Designing a nanobody against a BrnT family toxin

The site on this bacterial BrnT family toxin poses a mixed chemical problem: aromatic and aliphatic side chains lie among glutamates and arginines. A binder has to cover the oily groups without stranding the charged ones away from water or a partner.

Target sequence: MELVFEWDPEKERENIEKHGVDFEAAERIFFDYCRMERYDDDSSEDEDRWQTMGEFDDVLFVVFTERGNAIRIISARIAEPFERRIYYGNSETHGWQRVNP

Starting nanobody (VHH): QVQLVESGGGLVQAGGSLRLSCAASGYTSSISPTGWYRQAPGKERELVAGILVSSGLTYYADSVKGRFTISRDNAKNTVYLQMNSLKPEDTAVYYCAALVSSSGGYMYWGQGTQVTVSS

Backbone model:
Amino acid sequence: MELVFEWDPEKERENIEKHGVDFEAAERIFFDYCRMERYDDDSSEDEDRWQTMGEFDDVLFVVFTERGNAIRIISARIAEPFERRIYYGNSETHGWQRVNP
Amino acid sequence: QVQLVESGGGLVQAGGSLRLSCAASGYTSSISPTGWYRQAPGKERELVAGILVSSGLTYYADSVKGRFTISRDNAKNTVYLQMNSLKPEDTAVYYCAALVSSSGGYMYWGQGTQVTVSS
């Protein structure tokens, strides 16, 4: 099964209104070789949620969950300055791991 | 064991063209190639082009837009990269990759094929 992306269109509309980022932009960061991810302990309930950062034009911060062979995008925003420093840094800190170490 | 196998690399003069192919072999078939990456000596591996099997959406690095085209043959489970108007800076090892759903998308990698563009 190949990887597919999905999302709730109403959540995307709210995300665009609040953050100015659509979920196609969020999808693109999954192709970033330097992408990093971190498990979201605080938001995980009945299903695991993950945080990820990757660059396509801007460094984005994306929250997602996995459902079978799908990545379901929950929210997306431009990374804050502290997060950008982690993304461009040479070491994995604050629970972040590179997907291609 | 799934293997991604690249082919089509070689030596070519600037302005020339090459077509790379990537096929999934072995125990098949739940792993589909979705992208091409490249790595020049002393540089980090970078995305060249990606394609999603289900949607057909494509993504390209700015440095190759208009010159490279990614495509897919679903019947053969094969992804292609047509490289036109090649430049010496395109010289690199080109890797095929597949994104799979596991902790946000694991990458399975091919062994790479060398592309060398002489001036």

The structures and outcomes below all come from prediction, and none has been measured. Residues are numbered sequentially along each chain, not by an antibody scheme, and every mutation is in the binder.

In the starting design, which is the first lead, framework residues Y37, R45, L47 and W109 cover the target's F31, Y33, F56 and N100. CDR2 lies against the target helix carrying E27, R28 and F31, while the CDR3 backbone hydrogen-bonds to the target's R35 and E66.

Variant 1. What does L52F, in CDR2, do to the starting design? Result: the modelled interface deteriorates. The leucine rests against the target's F5, E27 and F31, whereas the phenylalanine variant cannot be placed reliably. The larger, stiffer ring may not fit with these particular binder neighbours. The starting design stays in the lead.

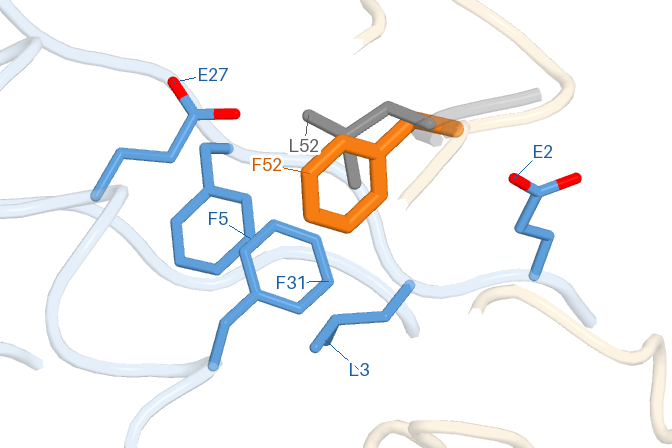
L52F near the target's F5, E27 and F31, with the old side chain gray, the new one orange and target residues blue. Throughout, dashed lines are the polar contacts of just the one model drawn; only those that persist from model to model count as bonds in the text.

Variant 2. What follows from G105S, in CDR3? Result: the modelled interface improves. Glycine offers only a backbone hydrogen bond to the target's R35. Serine hydrogen-bonds to both R35 and E37, and its backbone also bonds to E37, which probably anchors the loop more firmly. Binder S30 gains packing on target M1 as well. G105S is carried forward.

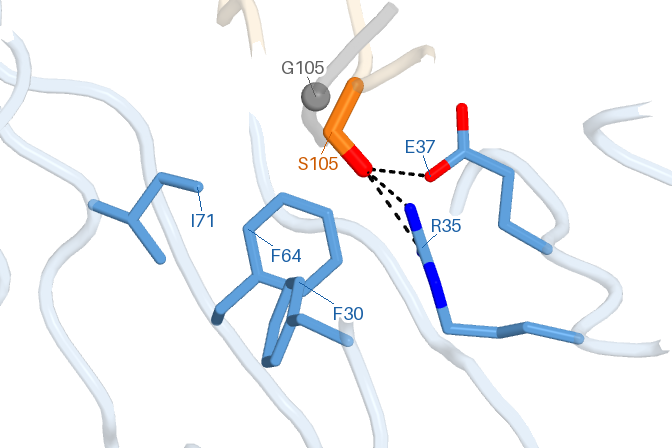
G105S with the target's F30, R35, E37, F64 and I71.

Variant 3. How does S32R+L52Y+Y59Q compare with the current lead? Result: the modelled interface deteriorates sharply, and no dependable pose emerges. In the lead, CDR1's S32 hydrogen-bonds to target E2, L52 now leans on target E27 and R28, and CDR2's Y59 also touches R28. Added bulk at 32 and 52 could crowd the contact, but the three effects cannot be separated. None is kept.

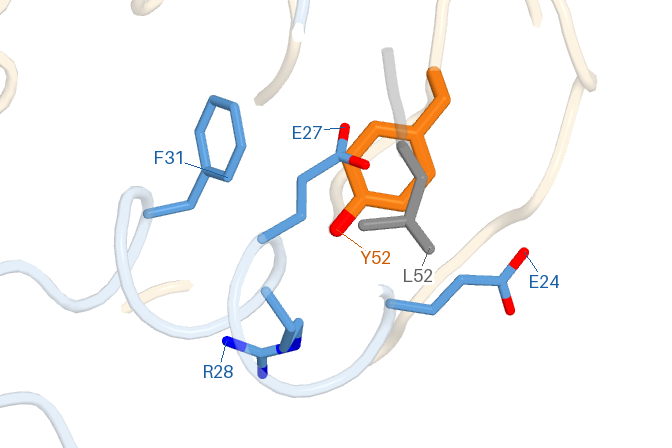
L52Y, laid onto the earlier design's pose, with the target's E24, E27, R28 and F31.

Variant 4. What happens with L52E+V53I, both in CDR2? Result: there is a large deterioration in the modelled interface. The lead's V53 touches target F5 and makes a backbone hydrogen bond to target E27, which L52 also contacts. The variant has no convincing placement. A glutamate beside E27 would plausibly be repelled, though the bigger isoleucine may contribute. The lead is unchanged.

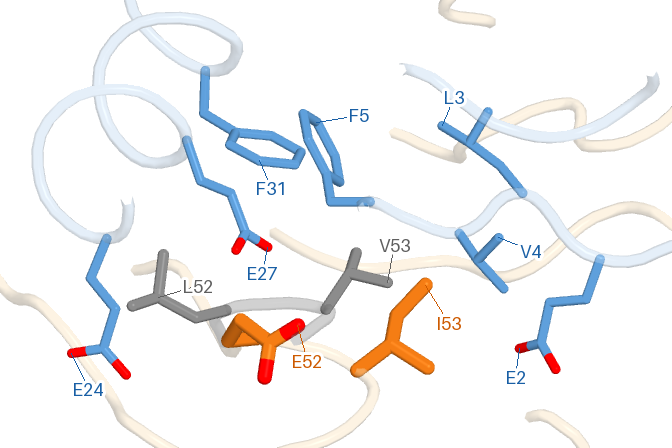
L52E+V53I, laid onto the earlier design's pose, near the target's V4, F5, E27 and F31.

Variant 5. What about S30E+L99N, in CDR1 and CDR3? Result: the modelled interface deteriorates severely, leaving the binding mode unresolved. Binder S30 holds target M1 through packing and a hydrogen bond, while L99 sits among the target's L3, F5, F30, F31 and I71. A polar amide suits that oily patch poorly, making L99N the likelier cause, although it is not tested alone. Both are dropped.

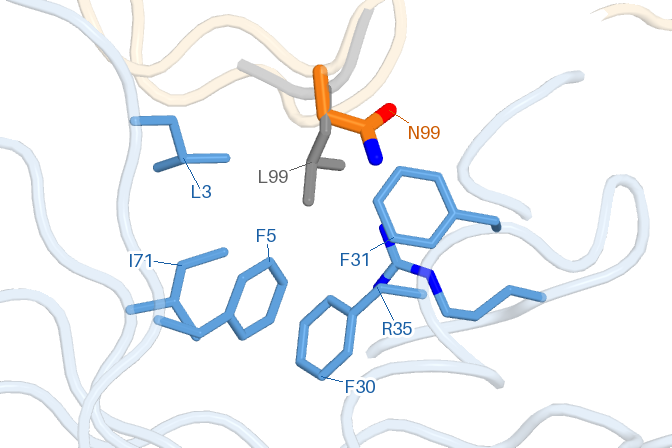
L99N, laid onto the earlier design's pose, among the target's L3, F5, F30, F31 and I71.

Variant 6. How does L52F+L99M+S101R fare? Result: the modelled interface improves. The pose shifts, and F52 lies against the target's F5, E27 and F31, while M99 retains only F30 of leucine's partners. In CDR3, S101 had hydrogen-bonded to target E66 and touched I71. Arginine stretches along L3, F64 and I71 and forms salt bridges with E37 and E66, despite coming near the target's positive R35. Since L52F alone was unfavorable, its value seems to depend on its surroundings. All three mutations enter the lead.

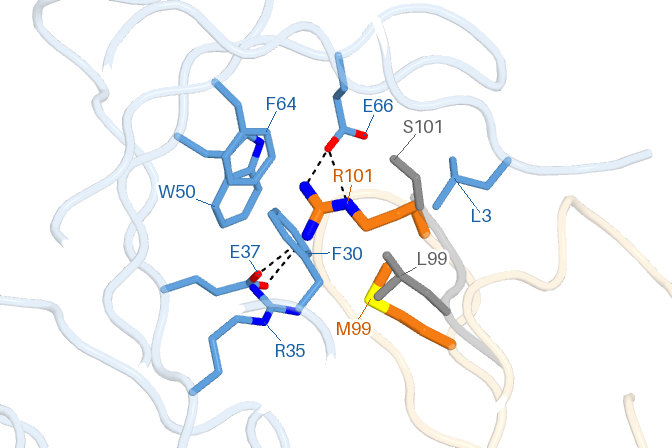
S101R and L99M with the target's L3, F30, R35, E37, F64 and E66.

Variant 7. What is the effect of G50S, in CDR2? Result: the modelled interface deteriorates greatly. G50 only grazes the target's F31, yet with serine no reliable pose is found. The absence of a side chain may be what lets that ring settle against the binder, so even a lightly touching position can matter. Glycine stays.

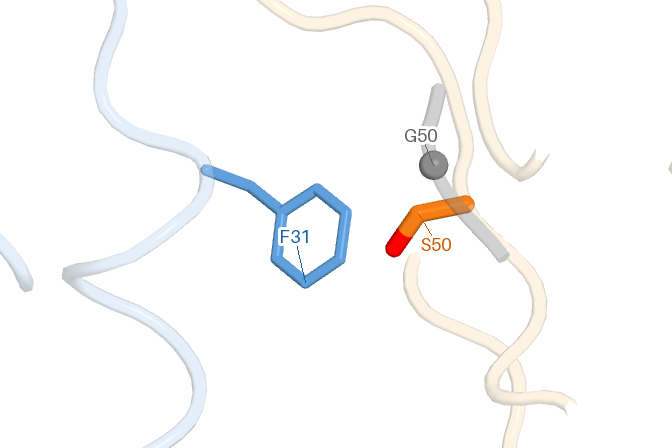
G50S beside the target's F31.

Variant 8. Where does G50D+F52L lead? Result: the modelled interface deteriorates heavily, with no trustworthy placement. Aspartate adds bulk and charge where glycine skirts target F31, and leucine removes the ring lying against target F5, E27 and F31. Variant 7 suggests that the change at 50 could suffice, so little is learned about the leucine. Neither is retained.

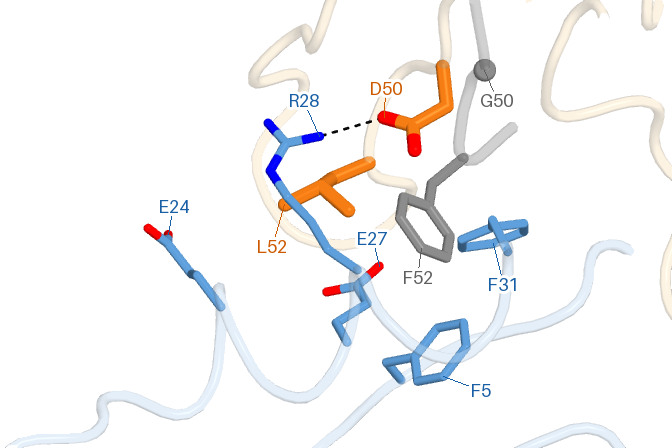
F52L and G50D near the target's F5, E27, R28 and F31.

Variant 9. What comes of M99I+S103L+M107T, all in CDR3? Result: the modelled interface deteriorates. Residue 99 trades target F30 for L3, and residue 103 hardly reaches target W50 in either form. Threonine at 107 swaps methionine's packing on target V99 and N100 for a hydrogen bond to N100. Elsewhere, binder R72 loses its salt bridge with target E2. Reduced nonpolar coverage may be responsible, but no single mutation can be blamed. The lead stands.

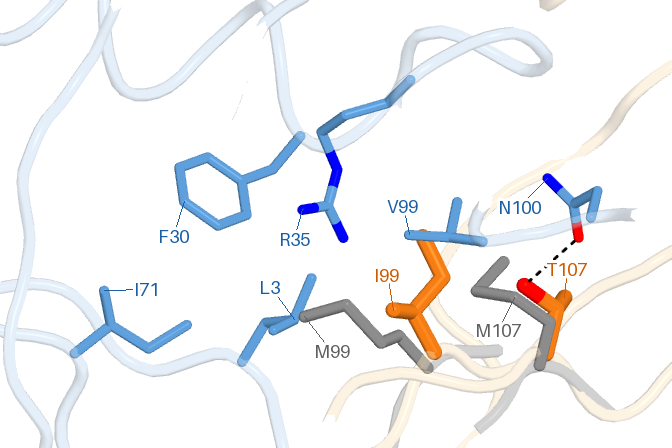
M99I and M107T with the target's L3, F30, V99 and N100.

Variant 10. What does L57R+S105V bring? Result: an improvement in the modelled interface. In CDR2, L57 scarcely reaches target E27, whereas arginine forms a salt bridge with it and lies along W7 and E24. Valine at 105 gives up serine's hydroxyl but bonds through its backbone to target R35 and E37, and nestles against F30, F64 and I71. Binder M99 also picks up target F5 and F31. Charge pairing and hydrophobic burial could both help, and the two mutations are carried forward together.

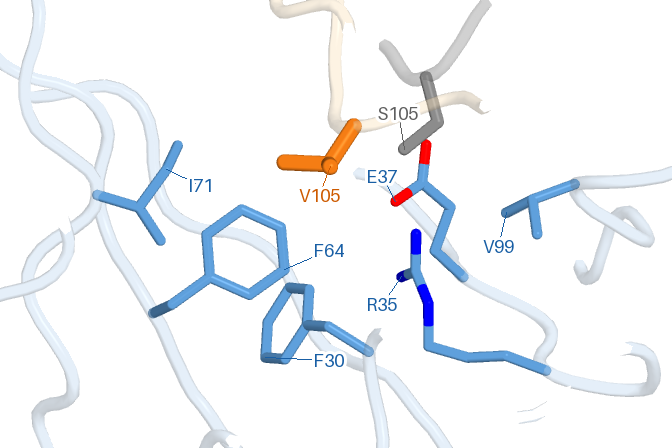
S105V with the target's F30, R35, E37, F64 and I71.

Variant 11. How does Y59E compare? Result: the modelled interface is essentially unchanged. The tyrosine hydrogen-bonds to target E27 and the backbone of E24, and rests on E27 and R28. Glutamate keeps the R28 packing and adds a salt bridge there, which apparently offsets the lost bonds. With no clear gain, the current lead keeps Y59.

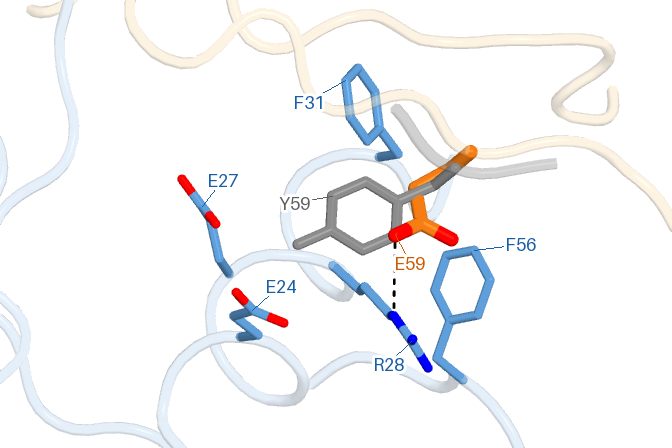
Y59E with the target's E24, E27, R28 and F31.

Variant 12. What happens under M99L+V105A? Result: the modelled interface deteriorates. Leucine keeps the target's F30 and F31 but lets go of L3 and F5. Alanine makes no lasting contact where valine had both packing and backbone bonds, and neighbouring G104 loses its bond to target E66. Binder R101 gains a salt bridge with target E37, but the shorter side chains probably leave the hydrophobic patch underfilled. M99 and V105 remain.

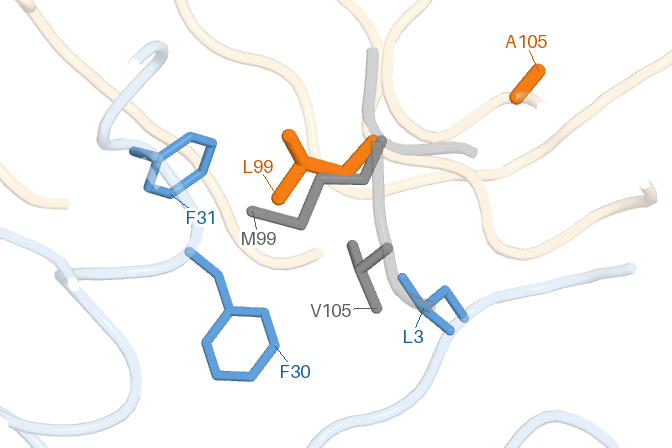
V105A and M99L, with the old binder laid onto the new pose, near the target's L3, F30 and F31.

Variant 13. What is the outcome of G35K+F52G+Y106L? Result: the modelled interface deteriorates drastically, and the binder finds no settled position. Lysine puts a long, charged chain where CDR1's G35 brushes target F31. Glycine strips the ring from 52, and leucine cannot reproduce the hydrogen bond from CDR3's Y106 to target E37. Any of these could be costly, and all are discarded.

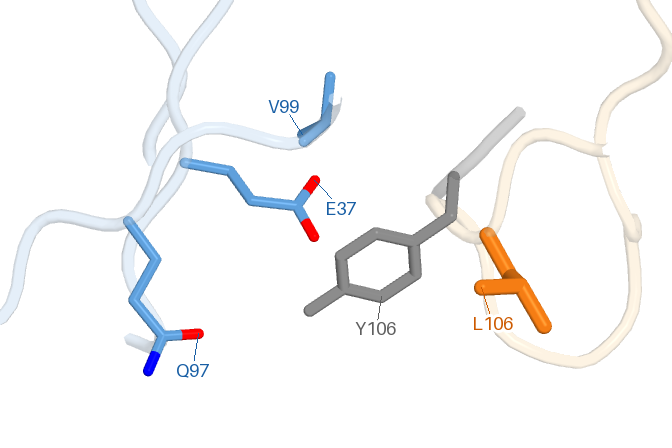
Y106L, laid onto the earlier design's pose, with the target's E37, Q97 and V99.

Variant 14. How does R57F+G104N perform? Result: the modelled interface deteriorates by a wide margin. Phenylalanine touches target R28 in place of arginine's W7 and E24 contacts and its E27 salt bridge, and binder Y59 loses its hydrogen bonds. Asparagine at 104 forfeits the backbone bond to target E66, perhaps because the loop needs glycine's flexibility. Both CDR2 and CDR3 lose polar anchors, so the cause is not isolated. The lead holds.

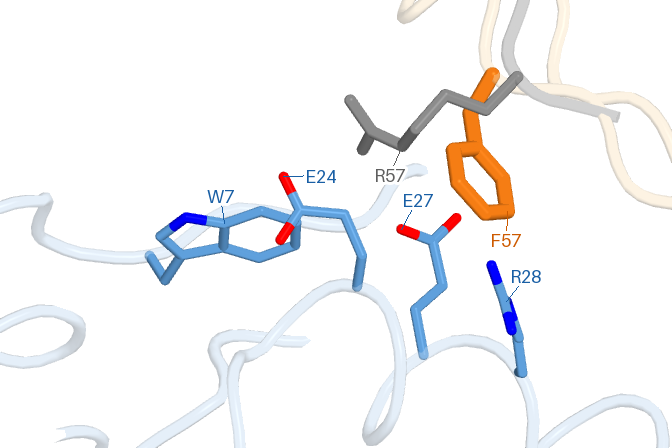
R57F with the target's W7, E24, E27 and R28.

Variant 15. What does G50V+Y59S+S103L do? Result: a steep deterioration of the modelled interface. Valine does contact target F31, but framework Y37 loses its packing on that ring, again suggesting little spare room at 50. Serine at 59 replaces tyrosine's contacts along the target helix with a hydrogen bond to R28, and residue 103 stays peripheral. The individual costs are unknown, and none of the three is kept.

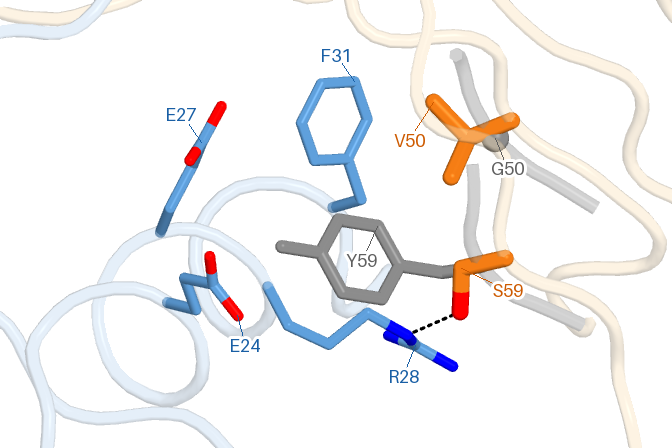
Y59S and G50V with the target's E24, E27, R28 and F31.

Variant 16. What follows from S54A+Y106K? Result: the modelled interface improves. CDR2 residue 54 touches target V4 as either serine or alanine. At 106, tyrosine's hydrogen bond to target E37 and packing on V99 give way to a salt bridge from lysine to E37. That charge pair is the more evident explanation, though alanine may also suit the nonpolar V4. Both join the lead.

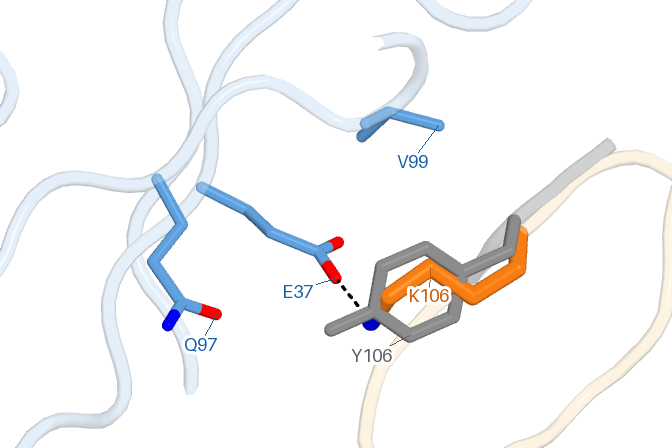
Y106K with the target's E37, Q97 and V99.

Variant 17. How does F52K+V100P fare? Result: the modelled interface deteriorates sharply, with no credible pose. Lysine might pair with target E27, but it removes an aromatic partner for F5 and F31. CDR3's V100 has only glancing contact with target M1 and L3, so proline would more likely act by distorting the loop. Neither is adopted.

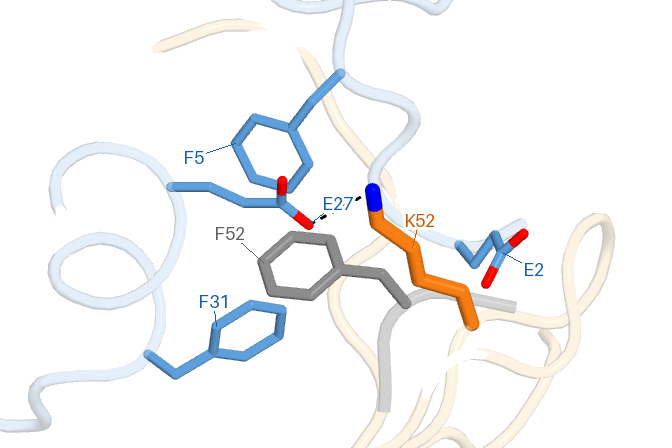
F52K near the target's E2, F5, E27 and F31.

The best design overall is variant 16, which carries L52F+S54A+L57R+L99M+S101R+G105V+Y106K relative to the start. Its interface is confidently predicted and far better than the starting model's.

Final sequence: QVQLVESGGGLVQAGGSLRLSCAASGYTSSISPTGWYRQAPGKERELVAGIFVASGRTYYADSVKGRFTISRDNAKNTVYLQMNSLKPEDTAVYYCAAMVRSSGVKMYWGQGTQVTVSS

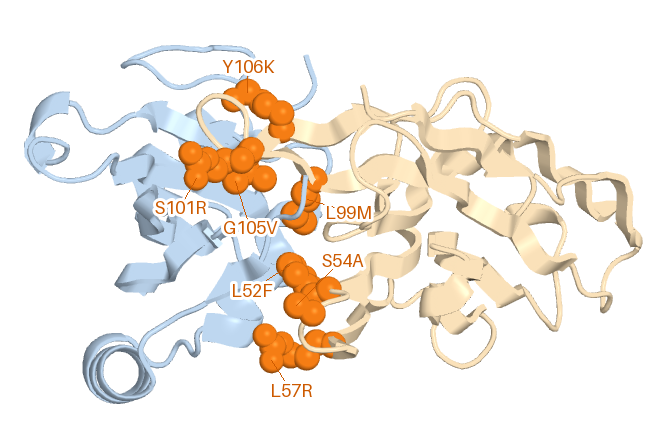
The whole final complex, with the target pale blue, the binder pale orange and side chains that differ from the start as orange spheres.

What does this target want? The predictions favor nonpolar coverage of its L3, F5, F30, F31, F64 and I71, supplied mainly by binder P33, F52, M99 and V105. The ring at 52 is favored only alongside other changes. Framework Y37, R45, L47 and W109, never varied, cover the target's F31, Y33, F56 and N100.

Around that core, the models favor long, positive side chains facing glutamates: binder R57 to target E27, R101 to E66 and K106 to E37. They also favor backbone hydrogen bonds from binder G104 and V105 to target E66, R35 and E37. Binder position 59 accepts tyrosine or glutamate beside target R28. Most of these preferences are inferred from combined mutations.

The predictions argue most directly against replacing binder G50, next to target F31. More tentatively, they disfavor charge or loss of bulk at 52, a polar residue at 99, shrinking V105, and replacing R57 or the glycines at 35 and 104.